User: A leucine near the target's C-terminus has four binder side chains gathered around it. What am I looking at?

The target is a YlxR family protein from Actinomycetaceae, possibly one domain of it: MVRTCVGCSRRALRADLIRVVVSKDGVCTVDPTSAQPGRGAWIHPDPTCIETARKRRAFQRALSCEDDIDAHMWDQLGQVASSRAHSALVE

The starting design is an 87-residue minibinder: PPNLSMSPEEIREMLRGIFGLRGKLPAEEIKQRIKEALLKILKQDSSEKVKKIVAMAYASLINLIDDGAPESDLIKVVDNMVADLWQ

Predicted complex (target, then binder):
Amino acid sequence: MVRTCVGCSRRALRADLIRVVVSKDGVCTVDPTSAQPGRGAWIHPDPTCIETARKRRAFQRALSCEDDIDAHMWDQLGQVASSRAHSALVE
Amino acid sequence: PPNLSMSPEEIREMLRGIFGLRGKLPAEEIKQRIKEALLKILKQDSSEKVKKIVAMAYASLINLIDDGAPESDLIKVVDNMVADLWQ
């Protein structure tokens, strides 16, 4: 299954990407297991992709999230990305 | 500074040597050699700081190789990784 990264706009296997979902209230949250229902967007566990998505408001555009995404969401995304990158390196 | 026997220059030379093989070896072989080189770093210092810095550099290098990025982009990732490690 292939998805497009909202950071770099390149296609990648879903297993290589992190899912972010939006609630009915417009709150974007990280979905580390990709199990939550609803509309999602996908991003590489890569600091360049994450920073690009933040600067260009990629999740707001893709998911119609709140105008200001909480700093906690970005912190959680960074932690999940670091964990995923480490697992990919050592497995 | 990290607890490594390798100097910043030794790390840069190790990875640049691998980058120089692009076009001569399959991309999957290049990725495997990058993985092995970065694992040498983690075997010497497995602190949370070093783990995070090295893992994020790995992710960036793999994505750049998949994108066909020029060697200069790969070198920049390595230079940033080394700077972060010795910061």

Advisor: That is target L89, met by binder K35, L39 and L42 from helix 2 and Y58 from helix 3. Helix 3 also runs past target H86, D46, H44 and R10. The structures here are computed, so every effect on binding is a prediction, not a measurement.

User: The first step is K35E/K51E. What do those lysines touch, and what happens?

Advisor: Binder K35 rests on target L89 and hydrogen-bonds to the E91 backbone, while binder K51 lies against target H86. The variant is predicted to bind far worse, with no reliable placement. Two new acids near target E91 may be repelled, though the swaps cannot be judged separately.

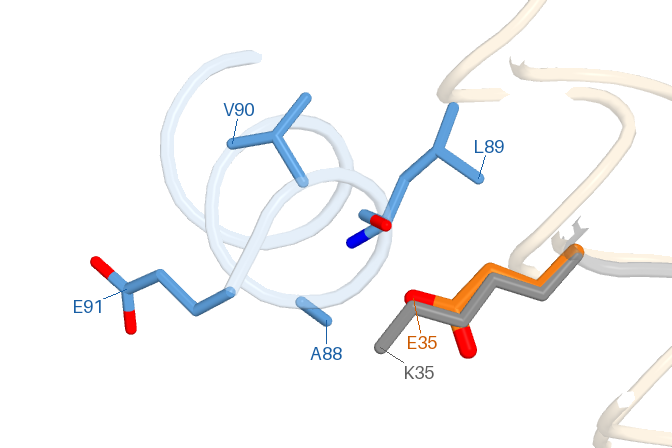
K35E overlaid on the earlier pose near target A88, L89, V90 and E91, with the old side chain gray, the new one orange and target residues blue. These views use one predicted model apiece and draw its polar contacts as dashes; some don't hold up in repeat predictions, and the text doesn't count them.

User: What about L39Q/K52D/S60V?

Advisor: Binder L39 contacts target L89 and V90. On helix 3, K52 grazes target Q79 and S82, and S60 hydrogen-bonds to target D46. The predicted effect is negative, and the pose becomes uncertain. Making a hydrophobic contact polar and removing a hydroxyl could both contribute.

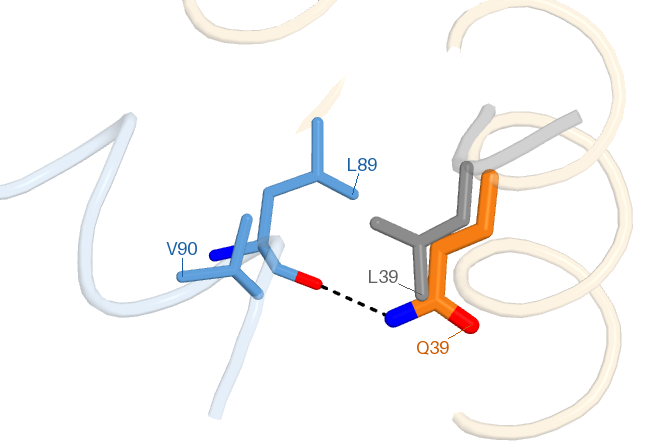
L39Q beside target L89 and V90.

User: And P26S/K52D/S60A?

Advisor: Binder P26 sits in a loop without lasting target contact, while K52 and S60 have the partners just described. This ranks far lower than the start and finds no dependable pose. Both this step and the previous one remove the S60 hydroxyl and add D52, so either is suspect.

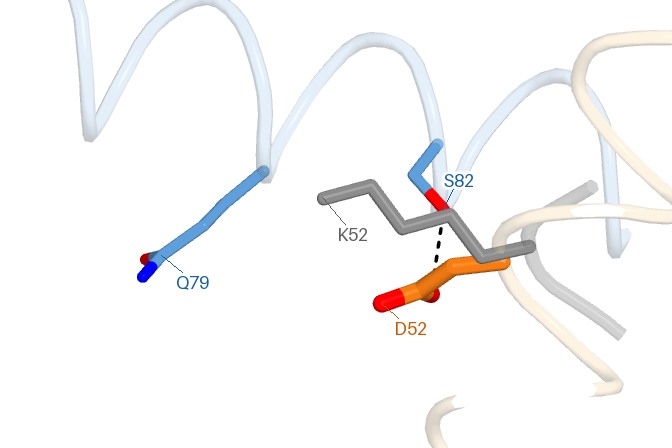
K52D beside target Q79 and S82.

User: How does M56Y/S60H/D67W fare?

Advisor: Along helix 3, M56 touches target D46, P47, A81 and S82, S60 bonds to target D46, and D67 forms a salt bridge with target R10. The result is a poorer predicted binder whose position is unresolved. Three rings on one helix face may be hard to accommodate together.

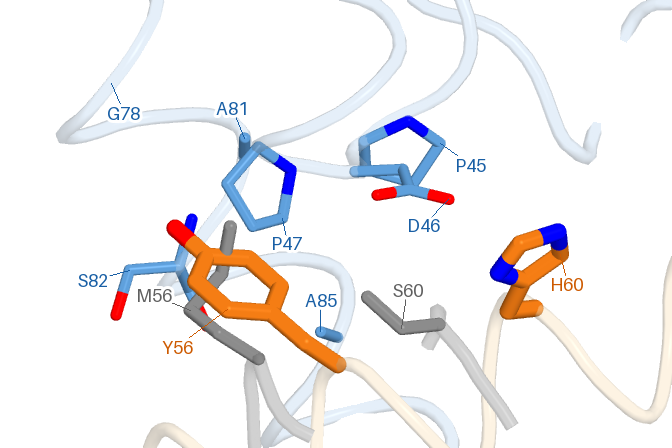
M56Y and S60H among target residues including D46, P47, A81 and S82.

User: What does Y58Q do alone?

Advisor: Binder Y58 lies against target A88 and L89. The predicted effect is strongly negative, leaving no trustworthy pose. Glutamine probably cannot replace the broad ring covering those nonpolar side chains.

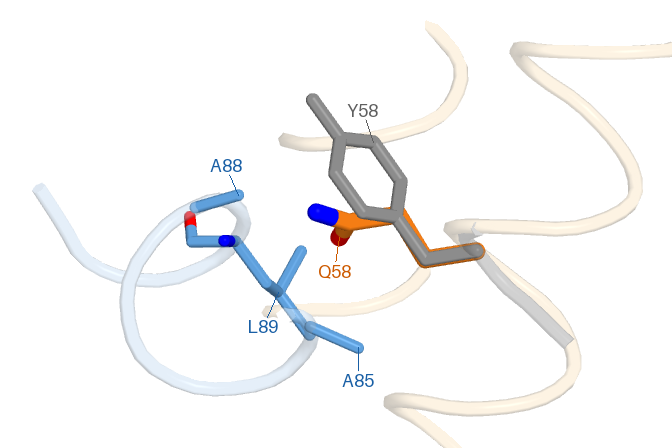
Y58Q overlaid on the earlier pose, with target A85, A88 and L89.

User: What happens with K35V/K51T?

Advisor: The start is still the current lead, with K35 on target L89 and E91, and K51 on target H86. This variant ranks lower. Binder V35 and T51 keep touching target L89 and H86 respectively, but the E91 bond disappears, as does binder L42's contact with L89. Valine cannot donate a side-chain hydrogen bond, which may explain part of the drop.

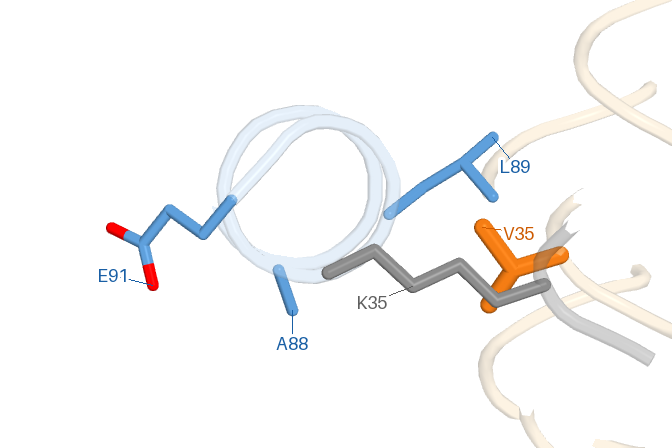
K35V beside target A88, L89 and E91.

User: And N63K?

Advisor: Binder N63, on helix 3, touches target H44 and hydrogen-bonds to D46. With lysine, the design is predicted to bind better and becomes the current lead. K63 contacts target C8, H44, D46 and C49. Elsewhere, binder D67 gains a backbone hydrogen bond with target R10, while binder L39 loses target V90. Longer reach and a positive charge near D46 plausibly help.

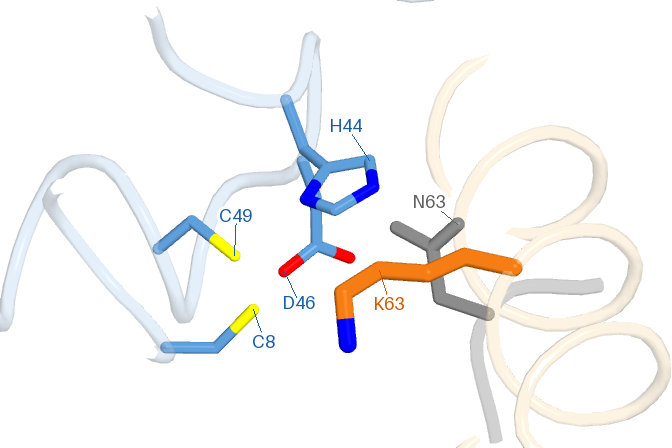
N63K among target C8, H44, D46 and C49.

User: What does M56R do on that background?

Advisor: Binder M56 spans target D46, P47, A81 and S82. The swap gives a much poorer predicted binder. Arginine retains only P47, suggesting that its large charged tip fits badly here despite the nearby acid.

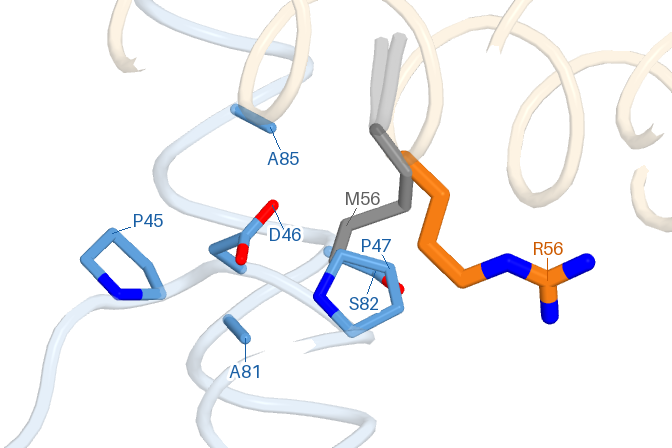
M56R with target residues including D46, P47, A81 and S82.

User: How about L39F/K51R?

Advisor: In the current lead, L39 touches target L89 and K51 touches target H86. The pair ranks far lower. Binder F39 shifts to target V90, while R51 stays on H86. Binder K35 gains a bond to the target's A88 backbone and binder L38 meets L89, but binder D67 loses its backbone bond with target R10. The larger side chains may shift the fit, though these contacts hardly explain so large a drop.

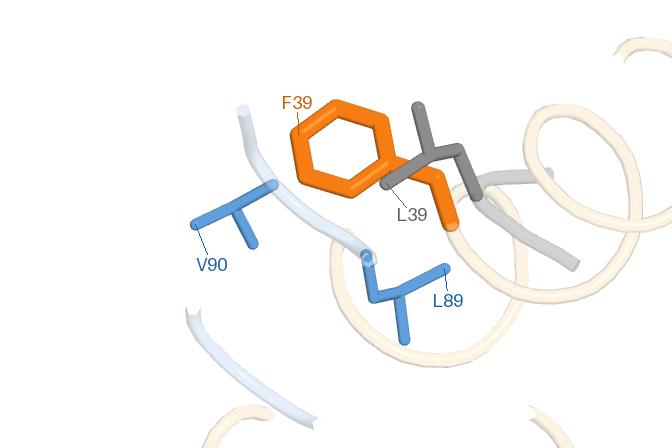
L39F beside target L89 and V90.

User: What comes of K51E/A55Y?

Advisor: Binder K51 leans on target H86, and A55, one turn along helix 3, sits against target A85 and H86. Predicted binding is far worse, and no clear arrangement emerges. Tyrosine may overfill the space alanine occupies, although the charge reversal could also matter.

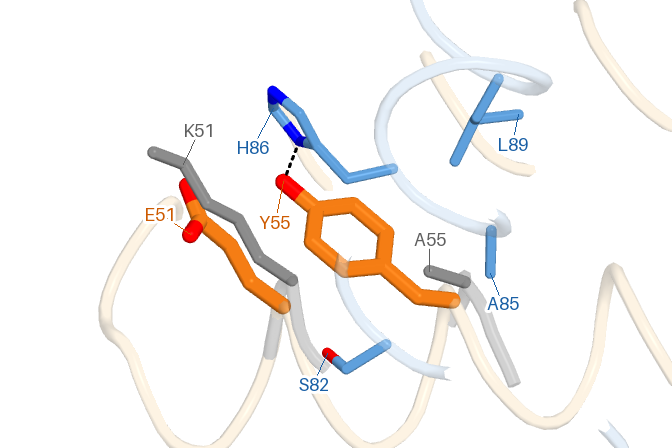
A55Y and K51E near target S82, A85, H86 and L89.

User: And V54A/D67Y?

Advisor: Binder V54, on helix 3, only brushes target L89. Binder D67 rests against target R10, with a salt bridge and a backbone hydrogen bond. The predicted effect is positive, so both swaps join the current lead. A54 still brushes L89, while Y67 lies against R10 and hydrogen-bonds to target H44. Binder L38 and L39 pick up target L89 and V90 respectively, and binder K63 loses target C8 but forms a salt bridge with D46. Tyrosine may usefully link R10 and H44, but its share is not isolated.

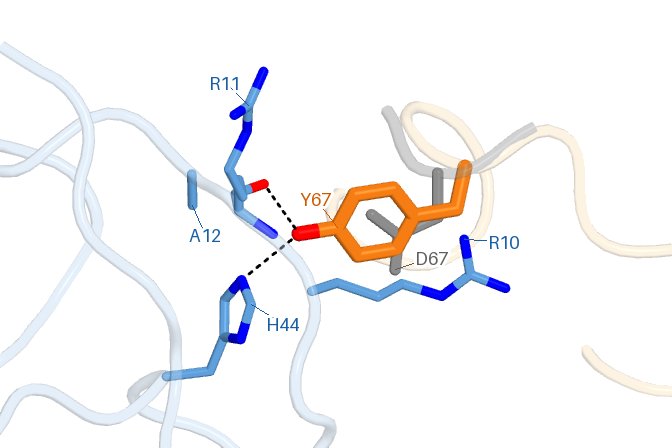
D67Y beside target R10, R11, A12 and H44.

User: What about L38E/L42K?

Advisor: On helix 2, L38 contacts target L89, and L42 now skims target H86 and L89. This design is predicted to bind far worse and cannot be placed with confidence. Charged side chains are probably poor neighbors for the target's leucine, and might also disturb the binder's own packing.

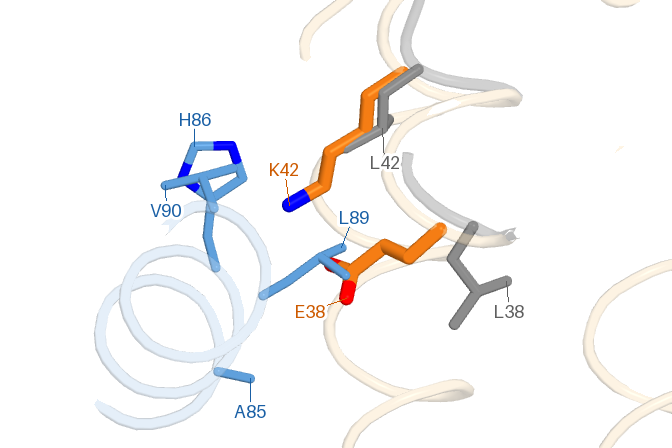
L42K and L38E overlaid on the earlier pose, with target A85, H86, L89 and V90.

User: How does K63N/V77I compare?

Advisor: Binder K63 touches target H44 and C49 and pairs with D46, while V77, on helix 4, has no persistent target contact. The variant ranks far lower. N63 returns to touching H44 and hydrogen-bonding to D46, and I77 gains no partner. Losing the salt bridge and C49 contact is the likely cause, consistent with N63K alone, though I77 could contribute.

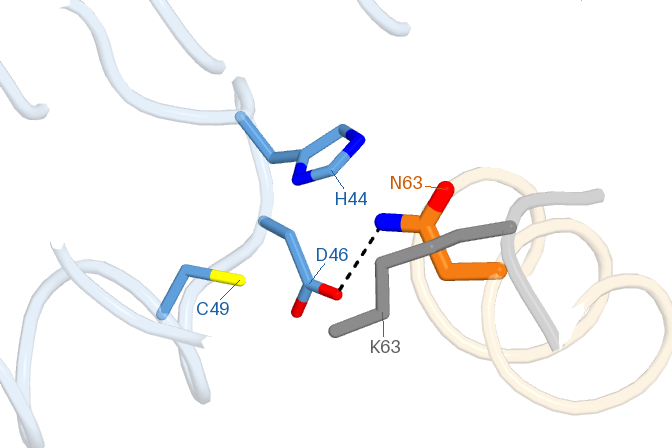
K63N beside target H44, D46 and C49.

User: What does K51G do?

Advisor: Binder K51 still lies against target H86. The predicted effect is neutral, and the current lead keeps its lysine. Glycine makes only glancing contact with H86, so that packing seems dispensable. The earlier losses involving position 51 may therefore reflect the accompanying swaps or the particular replacements.

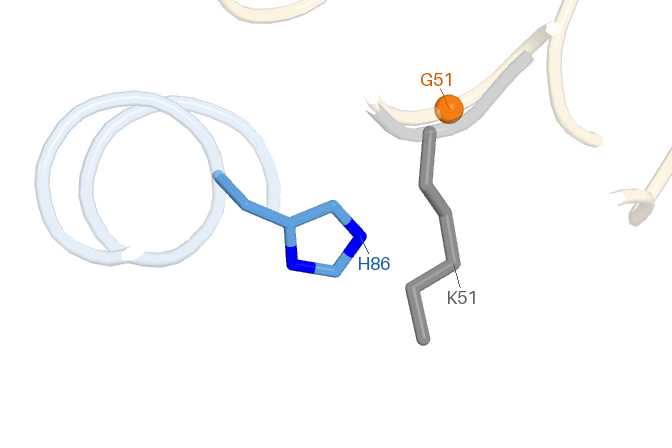
K51G beside target H86.

User: And E36Q/M56G/I62M?

Advisor: Binder M56 covers target D46, P47, A81 and S82, whereas E36 on helix 2 and I62 on helix 3 have no regular target partners. This is a better predicted binder, and all three swaps carry forward. G56 just grazes D46 and P47, Q36 and M62 remain without partners, and binder A59 now meets target D46. Removing bulk may let helix 3 settle closer, but the other two swaps could act indirectly.

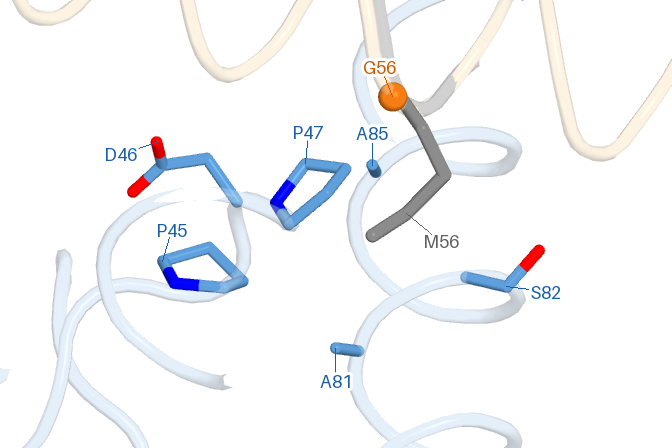
M56G with target residues including D46, P47, A81 and S82.

User: What happens with A55I/G56H/Y58I?

Advisor: Binder A55 contacts target A85 and H86, G56 skims target D46 and P47, and Y58 covers target A88 and L89. The predicted effect is strongly negative, with no settled pose. Crowding at 55 and 56 is plausible, as is a cost from losing the ring at 58, which would agree with Y58Q.

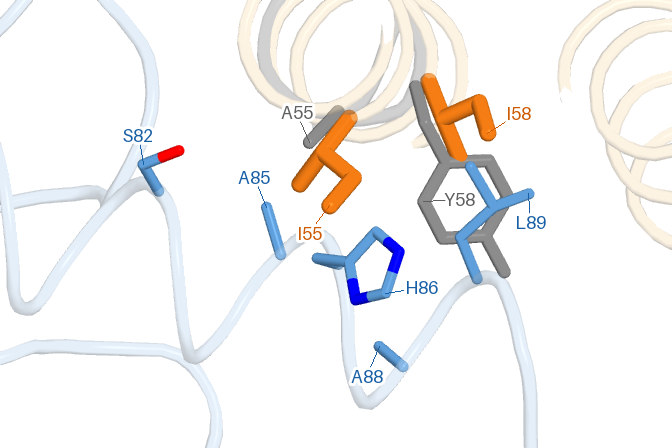
A55I and Y58I overlaid on the earlier pose, with target S82, A85, H86, A88 and L89.

User: What about K35V by itself?

Advisor: Binder K35 still touches target L89 and bonds to the E91 backbone. The variant ranks far below the current lead and lacks a reliable pose. Lysine's reach and hydrogen-bonding tip probably matter, since both designs with valine here and the one with glutamate lose ground. The contacts do not explain why K35V/K51T costs less on the starting background.

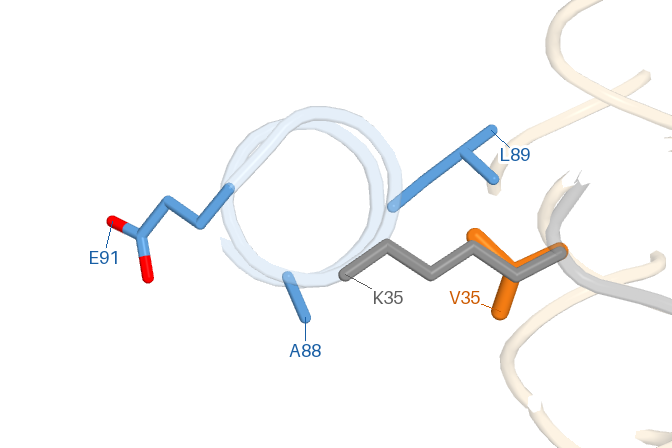
K35V overlaid on the earlier pose, with target A88, L89 and E91.

User: Which design comes out best overall, and what does this target want?

Advisor: The best carries E36Q/V54A/M56G/I62M/N63K/D67Y. It is predicted to bind far better than the start, with a confidently modeled interface.

Its sequence is: PPNLSMSPEEIREMLRGIFGLRGKLPAEEIKQRIKQALLKILKQDSSEKVKKIAAGAYASLMKLIDYGAPESDLIKVVDNMVADLWQ

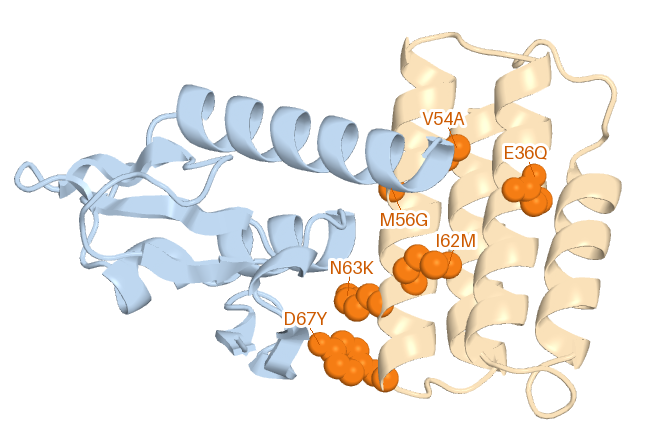
The whole final complex, with the target pale blue, the binder pale orange and side chains that differ from the start as orange spheres.

The predictions favor a nonpolar cradle for target L89, built from binder L38, L39, L42 and an aromatic Y58, with K35 reaching past it to the target's E91 backbone. Around target D46, they favor lysine at binder position 63, alongside a small A59 and a hydrogen-bonding S60. Binder Y67 extends the interface to target R10, H44 and the R11 backbone. Single swaps support K35, Y58 and K63, while the case for Y67 and for small residues at 55 and 56 rests on combined swaps. Position 51 tolerates losing its side chain.

The predictions disfavor charged or polar replacements for the cradle's leucines and tyrosine, valine at 35, and arginine at 56. Less certainly, they also argue against rings at 39, 55 or 56, acids at 35, 51 or 52, and removing the hydroxyl at 60.